Scientist: The target is methionine--tRNA ligase: MANKEIIEISEFAKLDLRIGKIENAERIKGSKKLIKLDVDVGNEMRQMVAGIAEDYNPEDLIGELIPVLTNLKPVKLMGVESQGMILAVEVNGKPILLHPDREAPAGSRIR

The starting minibinder is: GYNMNKWEAITILVMFLEEVIGPEKASMAGGKLYDDLPPSEIVILGQIAADPKSKERKELRKLVEKAAEEAKNDEEAVEKVVEAVIKFVKKQ

Colleague: Every structure and outcome here is a model prediction, not a measurement.

Scientist: The first trial is Asn5His/Trp7Val/Ile10Phe/Ser27Asn. Binder Asn5 and Ile10 graze the target, Trp7 rests against target Val49, Ala50, Leu77 and Met85, and Ser27 hydrogen-bonds to the backbone of target Met78 and Gly79. Harmful or helpful?

Colleague: Very harmful, by prediction, with no reliable bound arrangement. Valine may underfill the hydrophobic patch and asparagine may crowd the backbone, but their effects can't be separated.

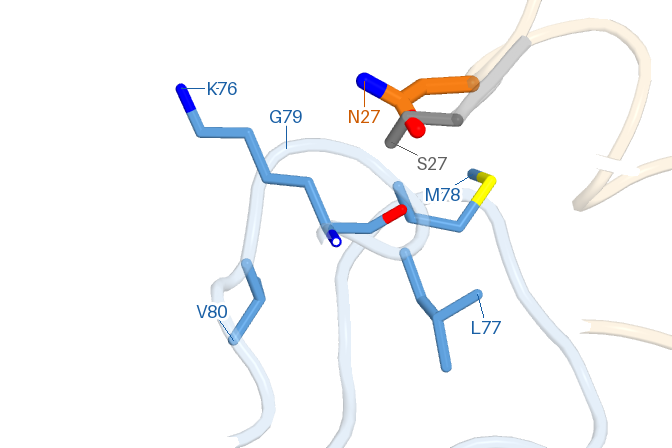
Ser27Asn near target Met78 and Gly79, with the old side chain gray, the new one orange and target residues blue. In every panel, a dashed line is a polar contact in that particular model; a bond that most other predictions lack is treated as absent in the text.

Scientist: Next is Asn5Arg/Trp7Ile/Met15Tyr/Asp35Tyr. Binder Met15 touches target Lys73, while Asp35 hydrogen-bonds to target Ser31 and the backbone of Lys32 and Lys33. Does this outperform the reference, our starting design?

Colleague: No, it is predicted to underperform badly, with no dependable placement. One possible cause is that tyrosine can't reproduce aspartate's compact hydrogen-bond network.

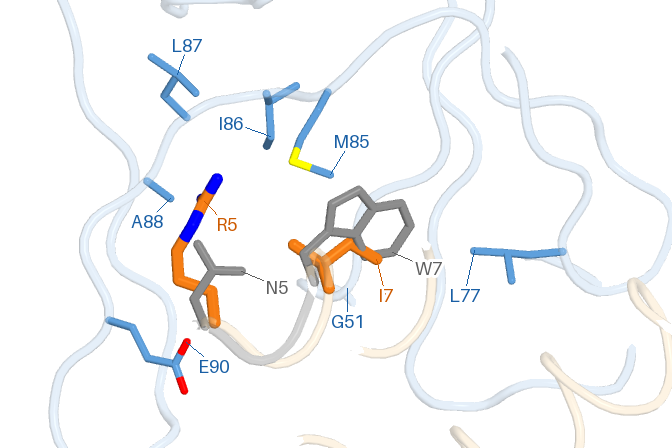
Trp7Ile and Asn5Arg, with target Leu77, Met85 and Glu90.

Scientist: How would you describe the impact of Asn3Ile/Ser27Tyr? Binder Asn3 touches target Met1, and Ser27 also lies against target Lys76.

Colleague: Strongly negative in the prediction, which finds no convincing complex. The two backbones hydrogen-bond directly at binder position 27, probably leaving little room for a ring.

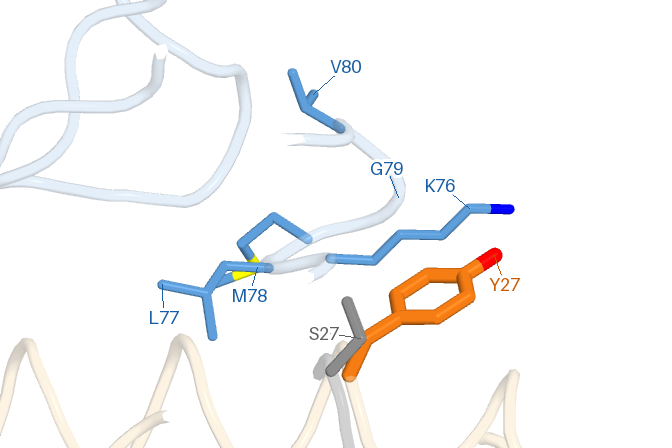
Ser27Tyr beside target Lys76, Met78 and Gly79.

Scientist: Is Tyr2Glu/Asn3Pro/Trp7Tyr/Val82Ala bad news? Binder Tyr2 leans on target Lys4, Trp7 covers the hydrophobic patch, and Val82 has no lasting contact.

Colleague: Yes, predicted binding suffers. Glu2 still touches target Lys4. Tyr7 keeps target Met85 and hydrogen-bonds to the Gly84 backbone, but loses Val49, Ala50 and Leu77. One polar bond may not repay that lost packing.

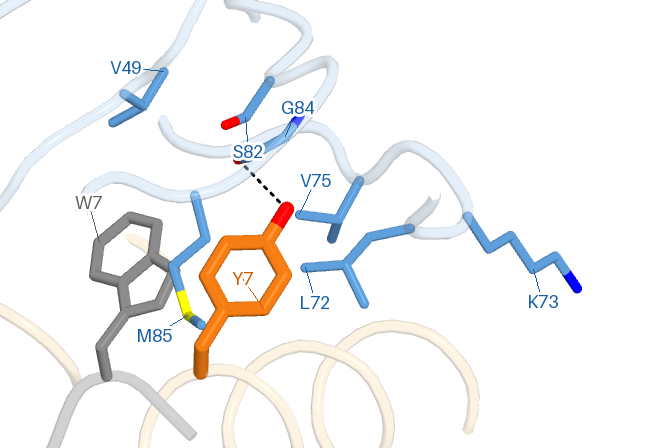
Trp7Tyr with target Val49, Gly84 and Met85.

Scientist: Lys6His/Val14Ala/Gly31Arg/Asp35Asn: keep or toss? Binder Lys6 hydrogen-bonds through its backbone to target Glu90, Val14 touches target Val75, Gly31 skims target Leu34, Leu77 and Met78, and Asp35 holds the target's Ser31 loop.

Colleague: Toss; modelled binding is far worse, with no trustworthy placement. Arginine may not fit, and asparagine gives up a negative charge beside two target lysines.

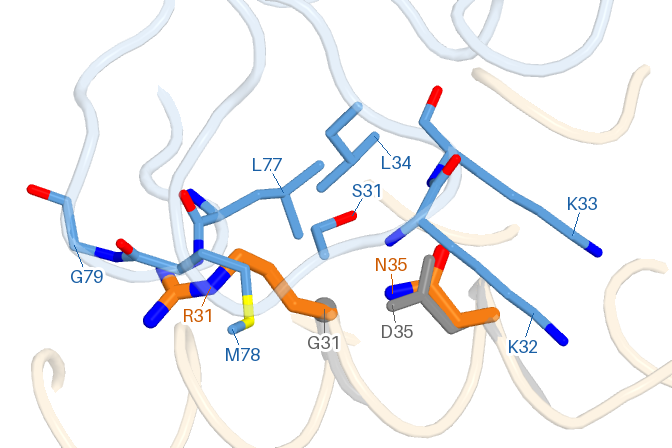
Asp35Asn and Gly31Arg, laid onto the earlier design's pose, with target Ser31, Lys33 and Met78.

Scientist: In Trp7Ile/Ile21Val/Asp51Ile/Lys66Glu, only Trp7 starts with steady target contacts. Does this help or harm?

Colleague: It harms predicted binding. Of tryptophan's partners, Ile7 retains only target Met85, although binder Ile10 now meets target Leu77. A short, branched side chain probably can't span the patch.

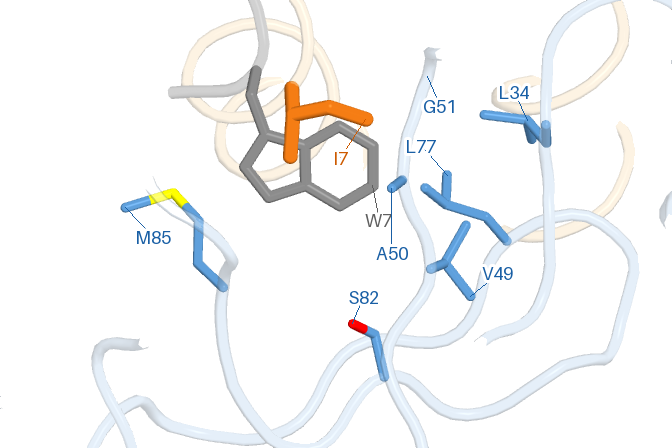
Trp7Ile with target Val49, Ala50, Leu77 and Met85.

Scientist: Asn3His/Asp35Ile changes the residues touching target Met1 and the Ser31 loop. Does it beat the reference?

Colleague: No, it falls far short in the prediction, and its position is uncertain. Isoleucine's side chain can't hydrogen-bond, so losing aspartate is the likelier cause.

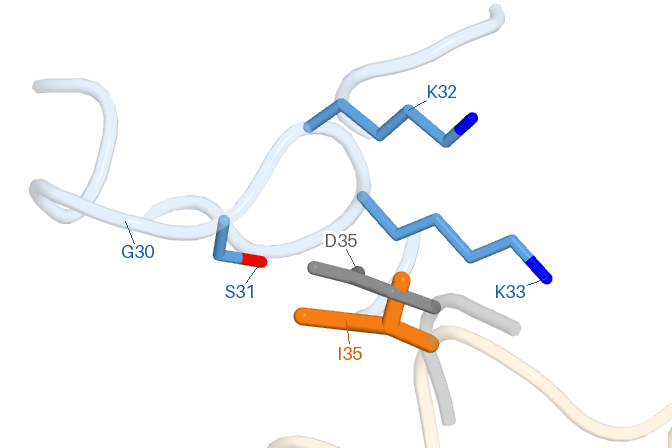
Asp35Ile beside target Ser31, Lys32 and Lys33.

Scientist: What is the impact of Met15His alone, where methionine rests on target Lys73?

Colleague: Positive, the model predicts, and this becomes the reference. His15 keeps target Lys73 and adds Val75. The gain belongs to this one mutation, perhaps because a flat ring fits against both.

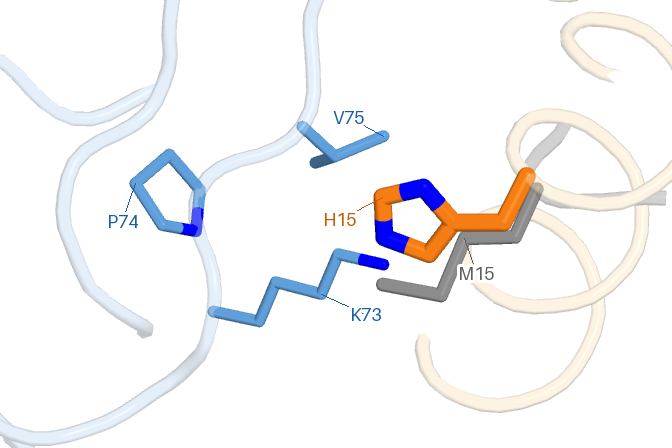
Met15His with target Lys73, Pro74 and Val75.

Scientist: Is Glu24Tyr/Gly31Tyr bad news? Binder Glu24 forms a salt bridge with target Lys76, and Gly31 lies just off target Leu34, Leu77 and Met78.

Colleague: Yes, computed binding suffers greatly, and no clear complex emerges. Tyrosine can't make that salt bridge, and a ring at position 31 probably holds the binder's second helix away from the target.

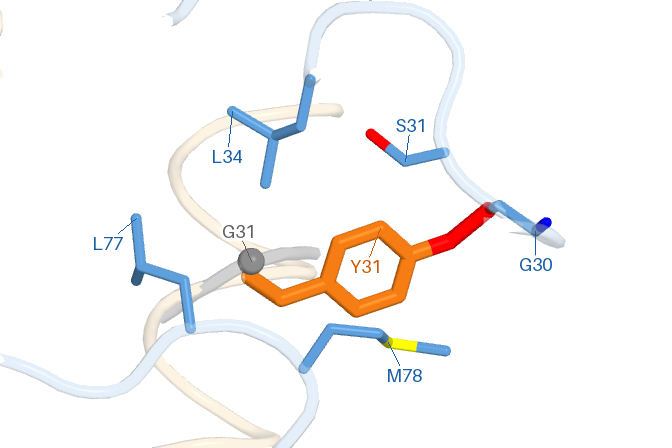
Gly31Tyr with target Leu34, Leu77 and Met78.

Scientist: Keep or toss Asn3Asp/Lys32Arg? Binder Asn3 now only brushes the target's N-terminus, and binder Lys32 grazes target Met78.

Colleague: Either; predicted binding is about the same, so the reference stays. Asp3 settles against target Lys4 and Arg32 remains peripheral. Binder Lys6 loses a hydrogen bond it makes in the reference to the backbone of target Gly93. These changes may be minor or may cancel.

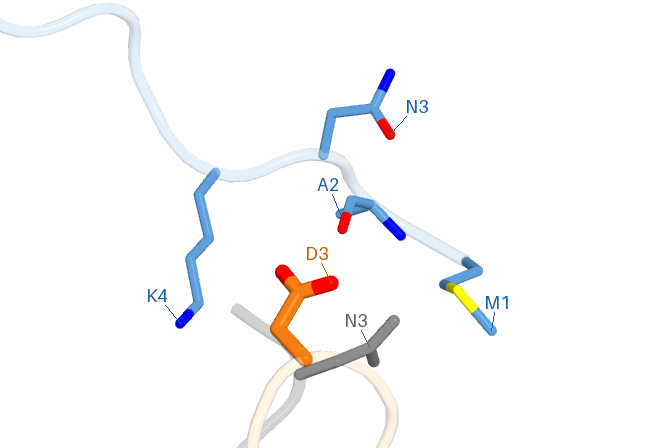
Asn3Asp near target Met1, Ala2 and Lys4.

Scientist: Asn5Arg/Lys6Ala/Glu24Leu/Met28Phe alters residues that respectively graze target Glu90, bond to Gly93, pair with Lys76 and touch Met78. Helpful or harmful?

Colleague: Harmful, as modelled. Positions 5, 6 and 24 lose steady contact, while Phe28 meets target Met78 and Gly79. The binder shifts, gaining backbone bonds at its N-terminus but losing some packing at Trp7 and His15. The lost polar contacts may have helped align it.

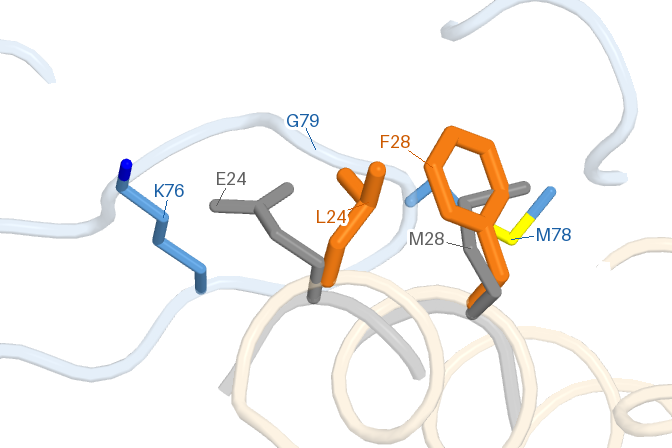
Met28Phe and Glu24Leu with target Lys76, Met78 and Gly79.

Scientist: Does Asp35Gln/Pro39Val outperform the reference? Binder Asp35 grips the target's Ser31 loop, and Pro39 sits against target Gly93.

Colleague: No, it is predicted to underperform. Gln35 keeps some bonds to target Lys32 and Lys33 but loses Ser31, and Val39 makes only glancing contact. Longer, uncharged glutamine seems an incomplete substitute for aspartate.

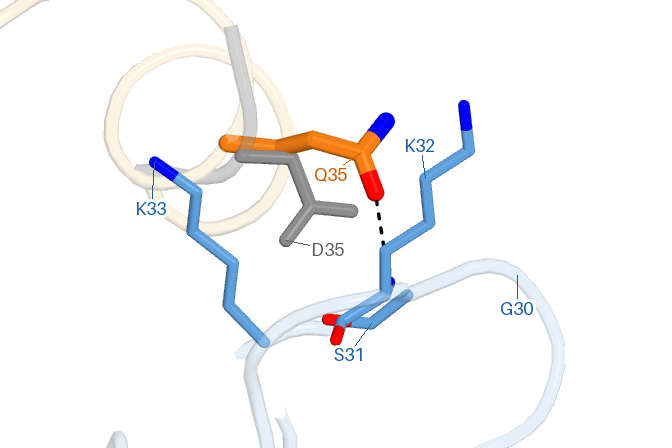
Asp35Gln with target Ser31, Lys32 and Lys33.

Scientist: How about the impact of Asn5Ser/Pro39Ala? Binder Asn5 brushes target Glu90, and Pro39 has that Gly93 contact.

Colleague: Positive, by prediction, and both mutations join the reference. Ser5 and Ala39 only graze those same partners, and binder Lys6 loses its bond to target Gly93. The contacts don't explain the gain.

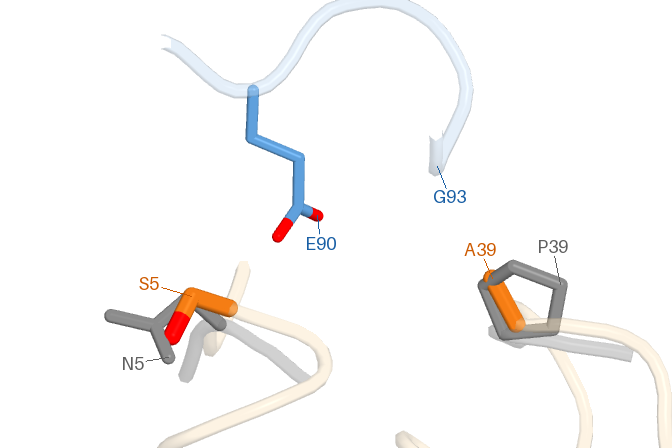
Pro39Ala and Asn5Ser with target Glu90 and Gly93.

Scientist: Is Ser5Lys/Gly31Phe bad news? Both binder residues make light contact, Ser5 with target Glu90 and Gly31 with target Leu34, Leu77 and Met78.

Colleague: Yes, expected binding drops sharply, with no credible placement. Arginine, tyrosine and phenylalanine at position 31 all accompany this result, suggesting a tight space, though none is tried alone.

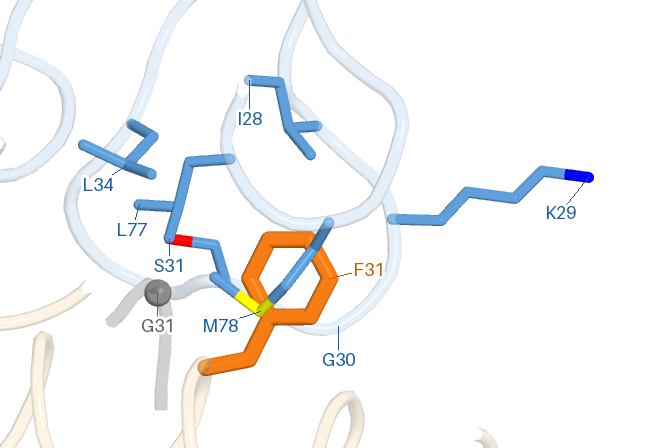
Gly31Phe with target Leu34, Leu77 and Met78.

Scientist: Gly1Ser/Trp7Phe/Thr11Val/Ala29Val: keep or toss? Binder Gly1 skims target Ala2, Trp7 covers the patch, now including target Leu34, Thr11 touches target Val75, and Ala29 has no steady partner.

Colleague: Keep; predicted binding improves, making this the reference. Phe7 holds target Val49, Leu77 and Met85, Val11 keeps target Val75, and binder Asn3 gains a backbone hydrogen bond to target Lys4. Ser1 and Val29 make no lasting contact. Wholly nonpolar side chains at 7 and 11 may suit this greasy surface, but no single mutation can take the credit.

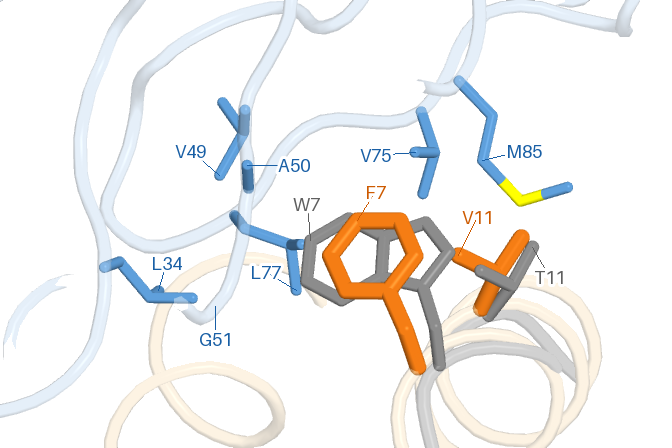
Trp7Phe and Thr11Val with target Val49, Val75, Leu77 and Met85.

Scientist: Is Phe7Ile/Ile21Val/Ser27Lys/Lys62Glu helpful or harmful? Binder Phe7 occupies the patch and Ser27 bonds to the target backbone; the other two lack steady contacts.

Colleague: Severely harmful in the model, which can't place the binder reliably. An earlier variant containing Ile7 and Val21 still has a defined position, so suspicion falls on the long lysine at 27.

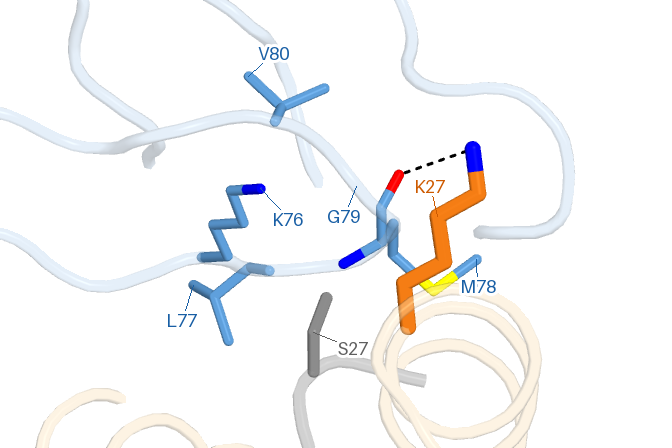
Ser27Lys beside target Lys76, Met78 and Gly79.

Scientist: Does Tyr2Met/Leu37Glu beat the reference? Binder Tyr2 now just brushes target Met1 and Ala2, and Leu37 grazes target Lys33.

Colleague: No, predicted performance is on par, and the reference stands. Neither new residue has a steady contact. Binder Asp36 gains a salt bridge with target Lys32, apparently without net benefit.

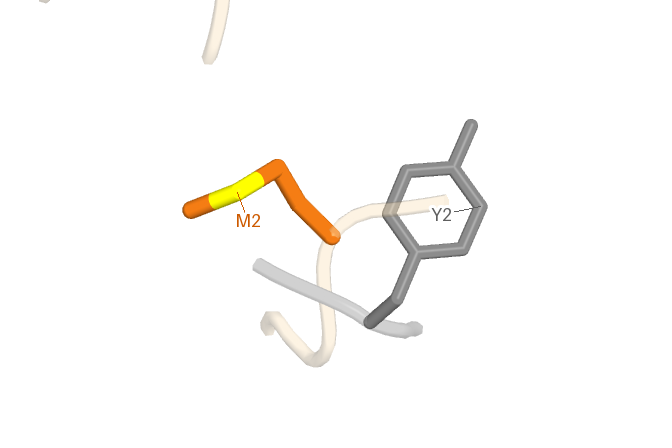
Tyr2Met, with the old binder laid onto the new pose and no target residue close enough to draw.

Scientist: What is the impact of Tyr2Ile/Phe7Met? Binder Tyr2 is peripheral, while Phe7 presses on target Val49, Leu77 and Met85.

Colleague: Negligible, by prediction, so neither is carried forward. Ile2 grazes target Lys4, and Met7 reaches target Ala50, Leu77 and Met85. Flexible methionine seems able to stand in for the ring.

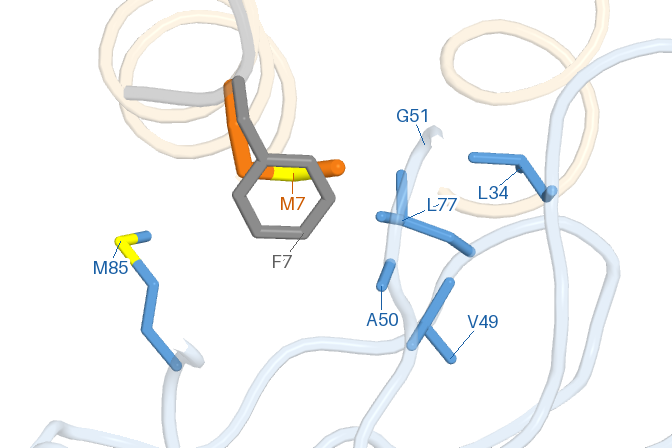
Phe7Met with target Ala50, Leu77 and Met85.

Scientist: Which design is best overall?

Colleague: The one carrying Gly1Ser/Asn5Ser/Trp7Phe/Thr11Val/Met15His/Ala29Val/Pro39Ala, predicted to bind far better than the start, with a confidently modelled interface: SYNMSKFEAIVILVHFLEEVIGPEKASMVGGKLYDDLPASEIVILGQIAADPKSKERKELRKLVEKAAEEAKNDEEAVEKVVEAVIKFVKKQ

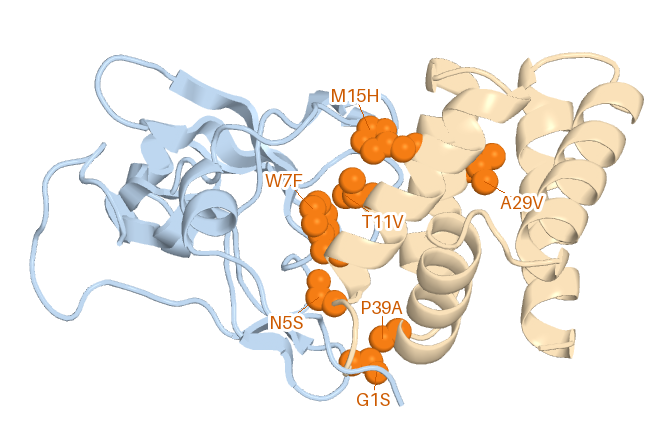
The final complex, with the target pale blue, the binder pale orange and side chains that differ from the start as orange spheres.

Scientist: What does this target want from a binder?

Colleague: On the first helix, the predictions favor phenylalanine or methionine at position 7, reaching target Leu77 and Met85. Valines at 11 and 14 cover target Val75, and histidine at 15, the only mutation tried alone, spans target Lys73 and Val75.

On the second helix, they favor keeping Glu24 opposite target Lys76, small Ser27 against the backbone of target Met78 and Gly79, and Met28 on target Met78. Further along, Gly31 allows a close approach, Tyr34 covers target Lys33, Leu34 and Gly51, and Asp35 hydrogen-bonds to the target's Ser31 loop.

They disfavor larger residues at 27 and 31, replacing Asp35, and valine, isoleucine or tyrosine at 7, though all these lessons come from combined mutations. Binder position 2 appears much more forgiving.